# Side-chain substitutions in a minibinder against a YprB ribonuclease H-like protein

The site considered here, on the YprB ribonuclease H-like domain-containing protein of a Hadesarchaea archaeon, poses a problem of mixed chemistry. Aromatic and aliphatic side chains, spread over helices and a stretch of strand, lie among arginines, lysines and acidic residues. A binder must cover the nonpolar surface while accommodating charges of both signs.

Target sequence: MMKTLYLDIETTSRKADEGMIIAIGVLTGDEPEVVFAETLEEEKRILLWLKDKLKDCELIITWYGSGFDIPFLITRGIVHGLDMSQLEEIPMLDLCEWCKAKLLLSSNSLQAVAKFLGVWEAGNFSGADVGTLFKMSSKGNFEARRQIVQHCREDLLALKRVHGKLEQIFGGFLRKNSNKE

Starting binder, 94 residues: MSEVIEEFLAYIEEKYDDDDEVSFFEAEDVAYRFFNEKIKKSGGGLSEEILEDMEEVGKAFDKAKKILKKDLDIEEYEKISAKEFIEIFRKAAA

In silico complex, binder last:
Amino acid sequence: MMKTLYLDIETTSRKADEGMIIAIGVLTGDEPEVVFAETLEEEKRILLWLKDKLKDCELIITWYGSGFDIPFLITRGIVHGLDMSQLEEIPMLDLCEWCKAKLLLSSNSLQAVAKFLGVWEAGNFSGADVGTLFKMSSKGNFEARRQIVQHCREDLLALKRVHGKLEQIFGGFLRKNSNKE
Amino acid sequence: MSEVIEEFLAYIEEKYDDDDEVSFFEAEDVAYRFFNEKIKKSGGGLSEEILEDMEEVGKAFDKAKKILKKDLDIEEYEKISAKEFIEIFRKAAA
């Protein structure tokens, strides 16, 4: 069985030199694992955590990870003196890019595509701004931290459901396009 | 040791056998899931009791991380046995 890892991150900025990663989530089975960072020292430690999770990984699946998650992770690795280049060595299926190229939908957000495919599930995340939640978590607000983690968890579950539905519909066509140079 | 700490550790014991490996980062994630279930069972609202319980568990994690680093020289991403986690967490919460 191919060791597949769904990956998602939460950040304080859209630009890796202006913010930091505050959550890294992975999903390899049925239950997401999400780790949180409040400080730069903790950011380095969750990057090291991720490096360990990737050791046996054969395929990374993301929502727009080619344009966001992967470059963000690599750049924060540079800040901490960590070599995150393994992220470029593992094959990746960017389902956002795939859906943009193949489905031509009006919206390429994960939620919109999940709803179109009939696999969207309403979750427990409040929809609050992640930057605002992070400021609250930095003041010891455990609930704000839980909300950030829940957002990442729900995105990973939705990503897996979208992937599963696309595999059901397209199967080998999906895998062939993801693995071509 | 408070009731919520004992409830959380029982939740950990349901998820892991003694020899299963877990990092402190992963145990924190389990704590968030533990509270997700408490909120659901209470009808979805954030009562003052739940918020107080969260603060108590959060403080125990802060203390446990200090024990982990200062006394044991173990980082939050490193795997330890679930039994070791429980022992450290009980000590921190005492």
């Amino acid at each position: 069985m191919m060791k597949t890892l769904y990956l998602d991150i939460e950040t304080t900025s859209r630009k890796a030199d202006e913010g930091m990663i505050i959550a890294i989530g992975v999903l390899t089975g049925d239950e997401p694992e999400v780790v949180f960072a409040e400080t730069l020292e903790e950011e380095k430690r969750i990057l090291l955590w991720l490096k360990d999770k990737l050791k046996d990984c054969e395929l990374i699946i993301t929502w727009y990870g080619s344009g966001f998650d992967i470059p963000f992770l690599i750049t924060r690795g540079i800040v901490h003196g960590l070599d995150m280049s393994q992220l470029e060595e593992i094959p990746m299926l960017d389902l956002c890019e795939w859906c943009k190229a193949k489905l031509l939908l009006s919206s390429n957000s994960l939620q919109a595509v999940a709803k179109f495919l009939g696999v969207w599930e309403a979750g427990n995340f409040s929809g609050a701004d992640v930057g605002t939640l992070f400021k609250m978590s930095s003041k010891g607000n455990f609930e704000a931290r839980r909300q950030i983690v829940q957002h990442c968890r729900e995105d990973l579950l939705a990503l897996k459901r979208v992937h599963g539905k696309l595999e059901q519909i397209f199967g080998g066509f999906l895998r062939k396009n993801s693995n071509k140079e | 040791m408070s009731e919520v700490i004992e409830e959380f550790l029982a939740y950990i014991e349901e998820k892991y056998d003694d020899d299963d490996e877990v990092s402190f980062f992963e145990a924190e994630d389990v704590a968030y899931r533990f509270f997700n279930e408490k909120i659901k069972k209470s009808g979805g609202g954030l009562s003052e009791e739940i918020l107080e319980d969260m603060e108590e568990v959060g403080k125990a994690f802060d203390k446990a991380k200090k024990i982990l680093k200062k006394d044991l020289d173990i980082e939050e991403y490193e795997k330890i046995s679930a039994k070791e986690f429980i022992e450290i967490f009980r000590k921190a919460a005492a």

All structures and outcomes are computed rather than measured, with each change judged by how its predicted interface scores. Every variant is made from, and compared with, the best design so far, called the reference.

## E26K

E26K is inferior to the starting design by the score. Glu26, on binder helix 2, packs against and hydrogen-bonds to target Trp49 and forms a salt bridge with target Lys53, although it lies near target Glu33. Lysine only grazes Glu33 and keeps none of these interactions, while binder Asp29 loses its packing on target Val34. The acid's partners appear to outweigh the nearby like charge.

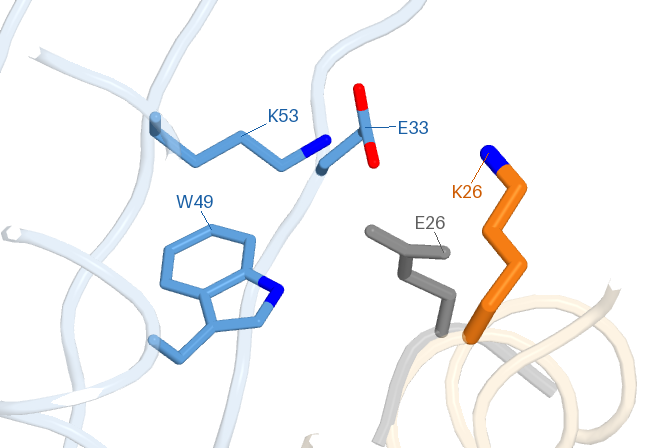
E26K with target Glu33, Trp49 and Lys53; the old side chain is gray, the new one orange and the target's residues blue. Each close-up shows one of several predicted models, with close polar atoms joined by dashes; the text goes by what most predictions agree on, which may be fewer bonds.

## D62E

By the score, D62E is superior and becomes the reference. Asp62, on binder helix 3, has no persistent contact with the target, whereas glutamate just reaches target Arg145. An extra methylene may bring the negative charge usefully closer to the arginine, but so marginal a contact does not establish the cause.

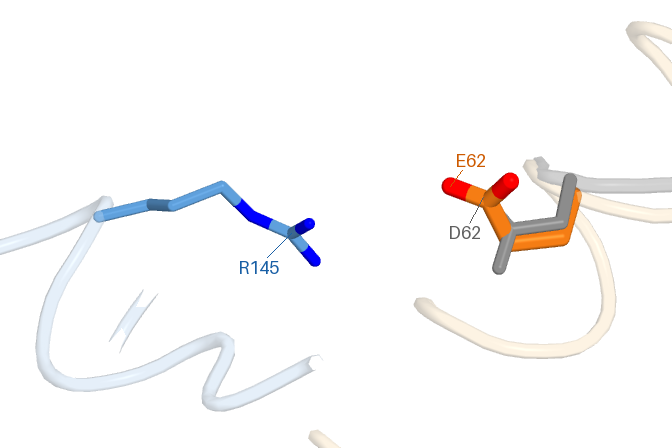
D62E with target Arg145.

## F25N+R33K

F25N+R33K is far inferior by the score, and no reliable binding arrangement is predicted. Both positions lie on binder helix 2. In the reference, Phe25 rests on target Val35, Arg45, Ile46 and Trp49, while Arg33 packs against target Glu31 and Arg153 and pairs with the glutamate. Small, polar asparagine seems ill suited to the largely nonpolar patch, and lysine keeps the charge but lacks the guanidinium group. Their separate effects are unknown.

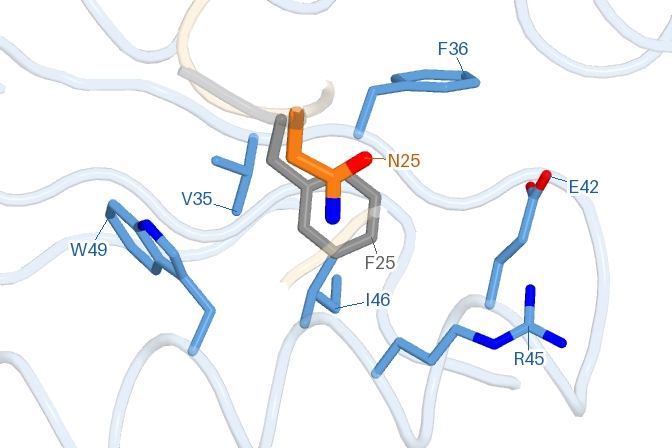
F25N, overlaid on the reference pose, with target Val35, Phe36, Glu42, Arg45, Ile46 and Trp49.

## G58Y

G58Y is level with the reference by the score and is not retained. Gly58, on binder helix 3, scarcely meets target Phe142, whereas tyrosine packs against it. Binder Glu55 also gains contact with Phe142, and binder Glu76 with target Arg45. However, binder Tyr32 and Phe35 lose their packing on Phe142, and the salt bridge from binder Lys65 to target Glu42 disappears. The new ring seems to trade one set of contacts for another.

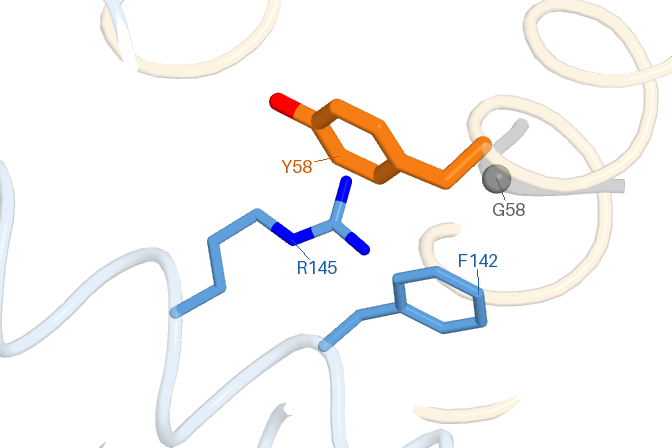
G58Y with target Phe142 and Arg145.

## Y32D

The score ranks Y32D as far inferior, and the complex can no longer be modelled with confidence. Tyr32, on binder helix 2, lies against target Phe142, Arg145, Arg146 and Val149. Aspartate might seem a match for the arginines, but their long side chains also offer packing surface to a ring. A short carboxylate probably cannot replace that packing or cover the phenylalanine and valine.

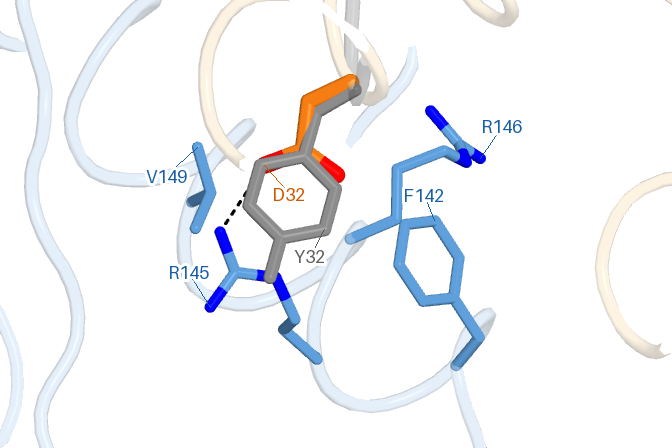
Y32D with target Phe142, Arg145, Arg146 and Val149.

## E76D

E76D is inferior by the score. At this position in a binder loop, either acid forms a salt bridge with target Arg45 and sits near target Glu42. The differences arise elsewhere: binder Phe25 and Tyr77 both lose their packing on target Trp49, and Phe25 gains contact with Glu42. Keeping the salt bridge with a shorter side chain may require a less favorable shift of the binder.

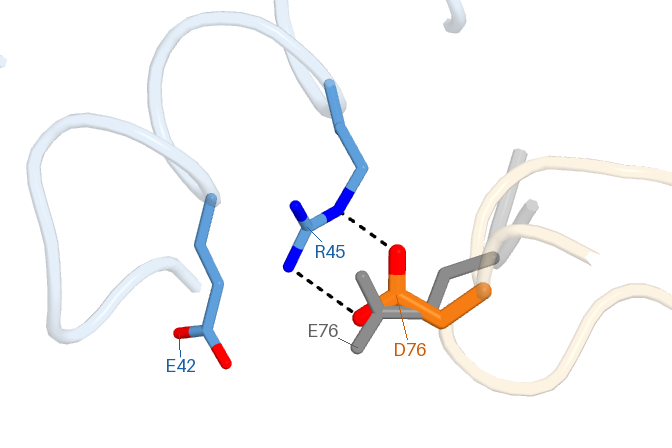
E76D with target Glu42 and Arg45.

## K79N

The K79N variant is inferior to the reference by the score. Lys79, in the same binder loop, lies near the like charge of target Lys53. Asparagine removes that repulsion but makes only glancing contact with target Asp52, and binder Lys65 loses its salt bridge with target Glu42. The positive charge or reach of lysine may be worth more than the repulsion costs.

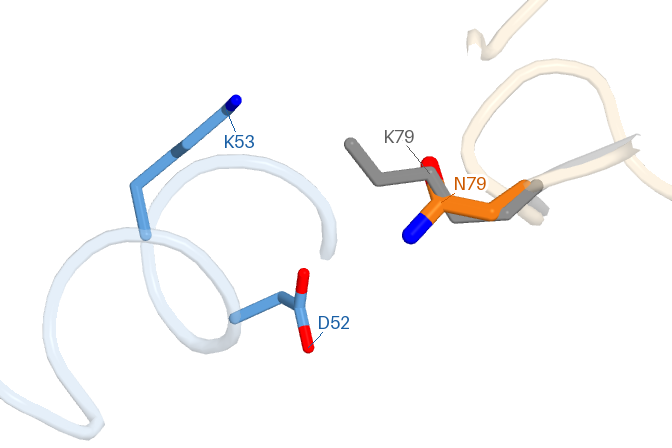
K79N with target Asp52 and Lys53.

## E26K on the D62E background

Applied to the current reference, E26K is far inferior by the score and yields no dependable model of the complex. It again removes the binder glutamate's hydrogen bond to target Trp49 and salt bridge with target Lys53, and puts a positive charge in their place. The penalty differs in size between the two backgrounds, but its direction is the same.

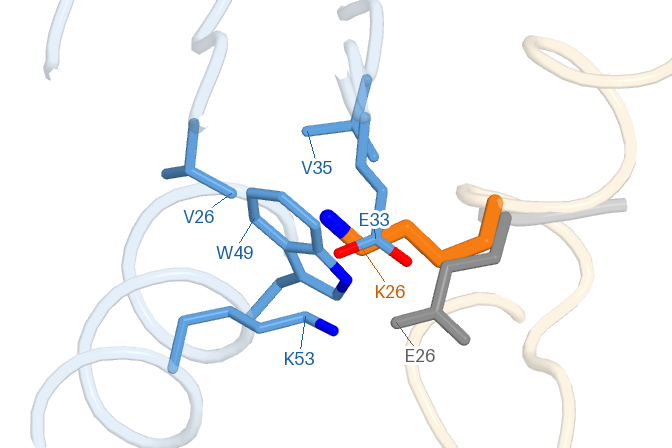
E26K, overlaid on the reference pose, with target Val26, Glu33, Val35, Trp49 and Lys53.

## I39W+M54F

I39W+M54F proves far inferior by the score, with the binder's placement left uncertain. In the reference, Ile39 on binder helix 2 packs against target Arg146, and Met54 on helix 3 against target Phe142 and Glu143. Both substitutions introduce bulky, rigid rings where aliphatic side chains already meet the target. Crowding is plausible, but it cannot be assigned to either position.

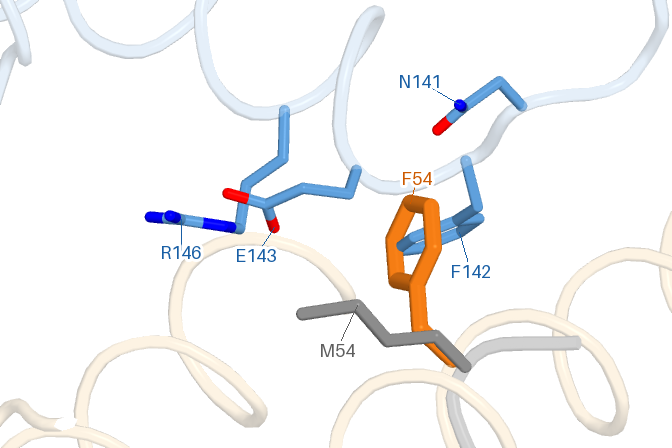
M54F, overlaid on the reference pose, with target Asn141, Phe142, Glu143 and Arg146.

## N36T

N36T is superior by the score and joins D62E in the reference. Asn36, on binder helix 2, hydrogen-bonds to target Arg146 and Gln150, while threonine in this model keeps only the bond to Arg146. The contacts therefore do not explain the gain, although they suggest that a compact hydroxyl side chain suffices here.

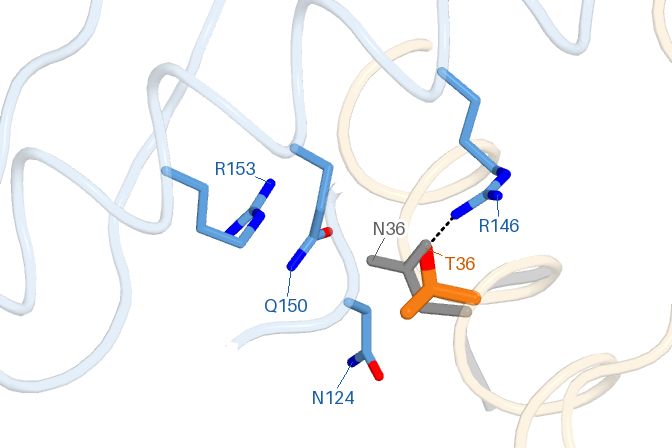
N36T with target Asn124, Arg146, Gln150 and Arg153.

## Y32D on the D62E+N36T background

In this background, Y32D is again far inferior by the score, and no credible complex emerges. Binder Tyr32 still packs on target Phe142, Arg145, Arg146 and Val149 in the reference. The threonine one helical turn away does not compensate for its removal, which supports the inference that the ring anchors this side of the interface.

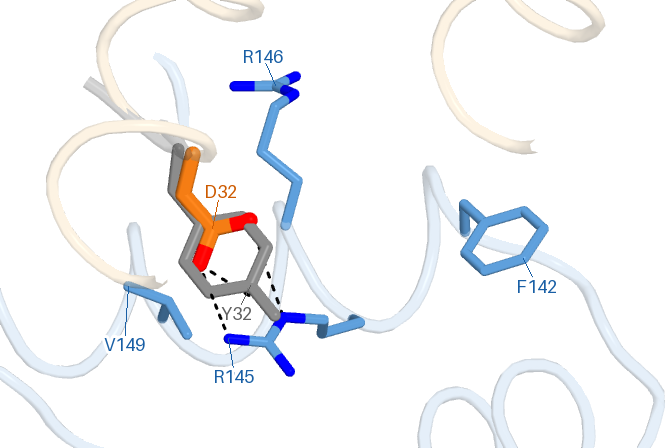
Y32D in the threonine-containing binder, with target Phe142, Arg145, Arg146 and Val149.

## Y77D

The score places Y77D as superior, and it is carried forward. Tyr77, in the binder loop, packs on target Arg45, Leu48 and Trp49. Aspartate gives up Leu48, keeps the other contacts and adds a salt bridge with Arg45.

The neighbors adjust. Binder Glu76 loses its own bridge to Arg45, while binder Glu75 packs against that arginine and approaches target Glu41. Binder Phe25 and Asp29 lose their packing on target Trp49 and Glu33, respectively. The new charge pair probably outweighs these losses, so the exchange that is costly at binder position 32 suits this loop.

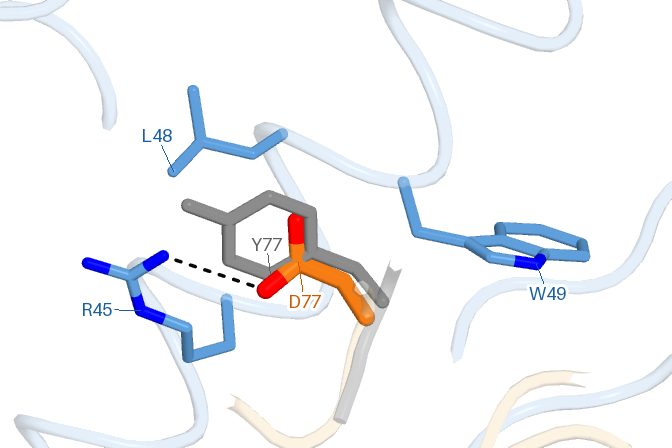
Y77D with target Arg45, Leu48 and Trp49.

## F35L

By the score, F35L is inferior. Leucine, like phenylalanine, packs on target Phe142 from binder helix 2, and binder Asp29 regains contact with target Glu33. However, binder Met54 loses its packing on Phe142. Hydrogen bonds present in the current reference, from binder Tyr32 to target Arg145 and from binder Thr36 to target Gln150, also disappear. The flat ring may help to position its neighbors in a way that leucine cannot.

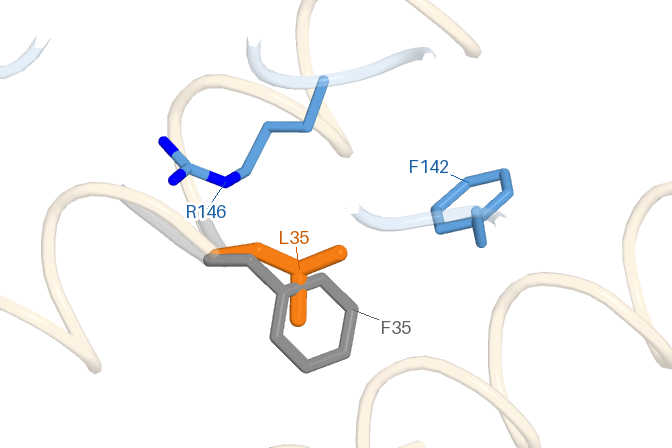
F35L with target Phe142 and Arg146.

## S23T+D71E

S23T+D71E is superior by the score, and both substitutions enter the reference. Binder loop position 23 only brushes target Trp49 as either serine or threonine, and position 71 on helix 3 makes no lasting contact as either acid. Elsewhere, binder Lys79 exchanges its proximity to target Lys53 for a salt bridge with target Asp52. Binder Glu76 packs on target Glu42, and binder Tyr32 loses its hydrogen bond to target Arg145. The benefit may be indirect, and neither substitution can be credited alone.

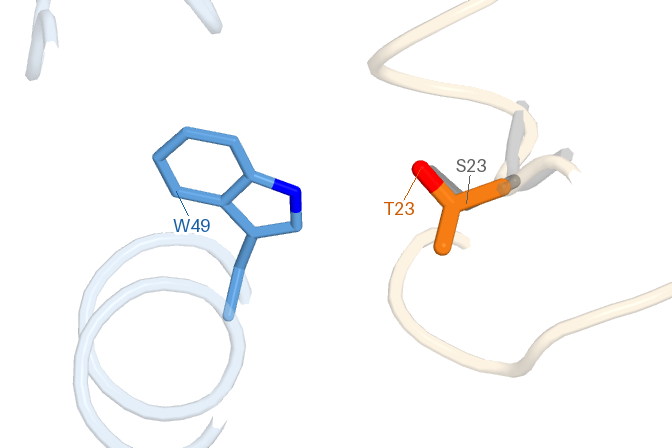
S23T with target Trp49.

## F35Y+E75I

F35Y+E75I is far inferior by the score and leaves the binding mode unresolved. Tyrosine adds a hydroxyl to the binder ring that meets target Phe142. Isoleucine removes the charge of binder loop residue Glu75, which, despite lying near target Glu41, packs and forms a salt bridge with target Arg45. Either a poorly accommodated hydroxyl or the lost charge pair could be responsible.

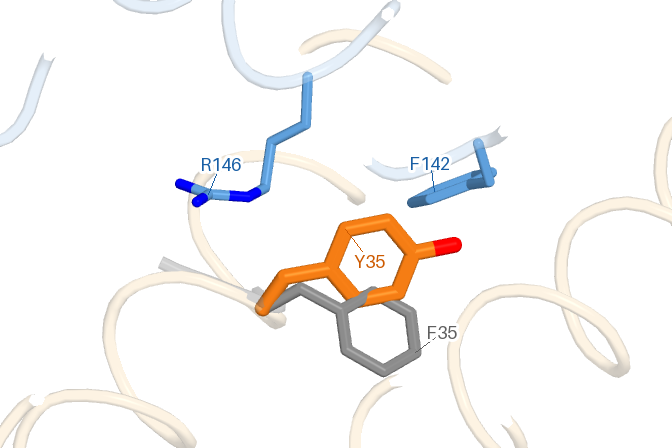
F35Y, overlaid on the reference pose, with target Phe142 and Arg146.

## F25I+G58A

The score finds F25I+G58A far inferior, with no trustworthy placement of the binder. In the reference, binder Phe25 packs on target Val35, Arg45 and Ile46, and binder Gly58 grazes target Phe142. Isoleucine remains nonpolar but lacks the ring's shape and reach, while alanine adds a methyl group. Since position 58 tolerated tyrosine in an earlier background, the loss of Phe25 is the likelier cause, though it is never tested alone.

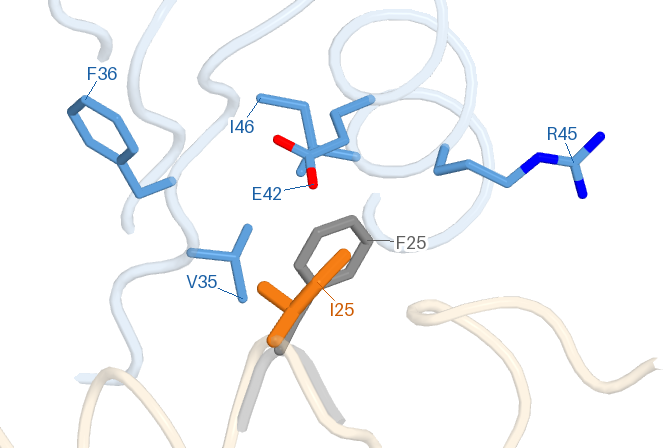
F25I, overlaid on the reference pose, with target Val35, Phe36, Glu42, Arg45 and Ile46.

## The resulting design

The best design overall carries S23T+N36T+D62E+D71E+Y77D. It is far superior to the starting design by the score, and its interface is predicted with confidence.

Final sequence: MSEVIEEFLAYIEEKYDDDDEVTFFEAEDVAYRFFTEKIKKSGGGLSEEILEDMEEVGKAFEKAKKILKKELDIEEDEKISAKEFIEIFRKAAA

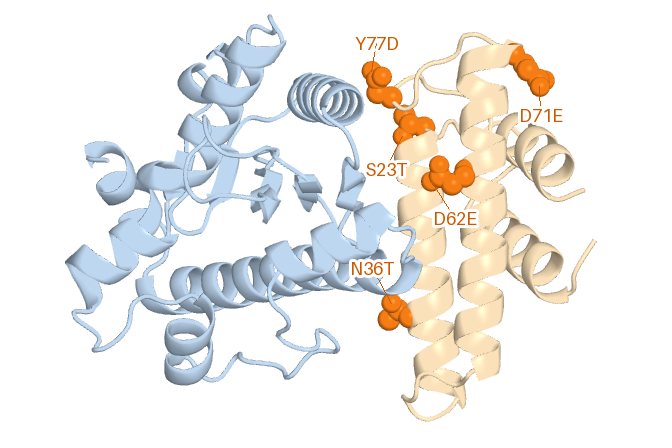
The final complex, with the target in pale blue, the binder in pale orange and the side chains that differ from the start as orange spheres.

## What the target asks of a binder

The predictions favor an interface carried by aromatic residues on binder helix 2. Tyr32 covers target Phe142, Arg145, Arg146 and Val149, and Phe35 joins Met54 of helix 3 against Phe142. Binder Phe25 covers target Val35, Arg45 and Ile46, although the evidence for its importance comes only from paired substitutions.

Around these rings, the predictions favor matched polar groups. Binder Glu26 serves target Trp49 and Lys53, and threonine at binder position 36 hydrogen-bonds to target Arg146. Binder Asp29, Arg33 and Lys65 pair with target Arg153, Glu31 and Glu42, respectively. In the binder loop, Glu75 and Asp77 engage target Arg45, and Lys79 reaches target Asp52. Glutamate is preferred to aspartate at binder positions 62 and 76.

The predictions disfavor lysine at binder position 26, aspartate at 32, leucine at 35 and asparagine at 79. They also count against enlarging positions 39 and 54 together and against combining Tyr35 with Ile75, while a ring at 58 brings no net gain. A like charge nearby is not, on this evidence, sufficient reason to replace a side chain.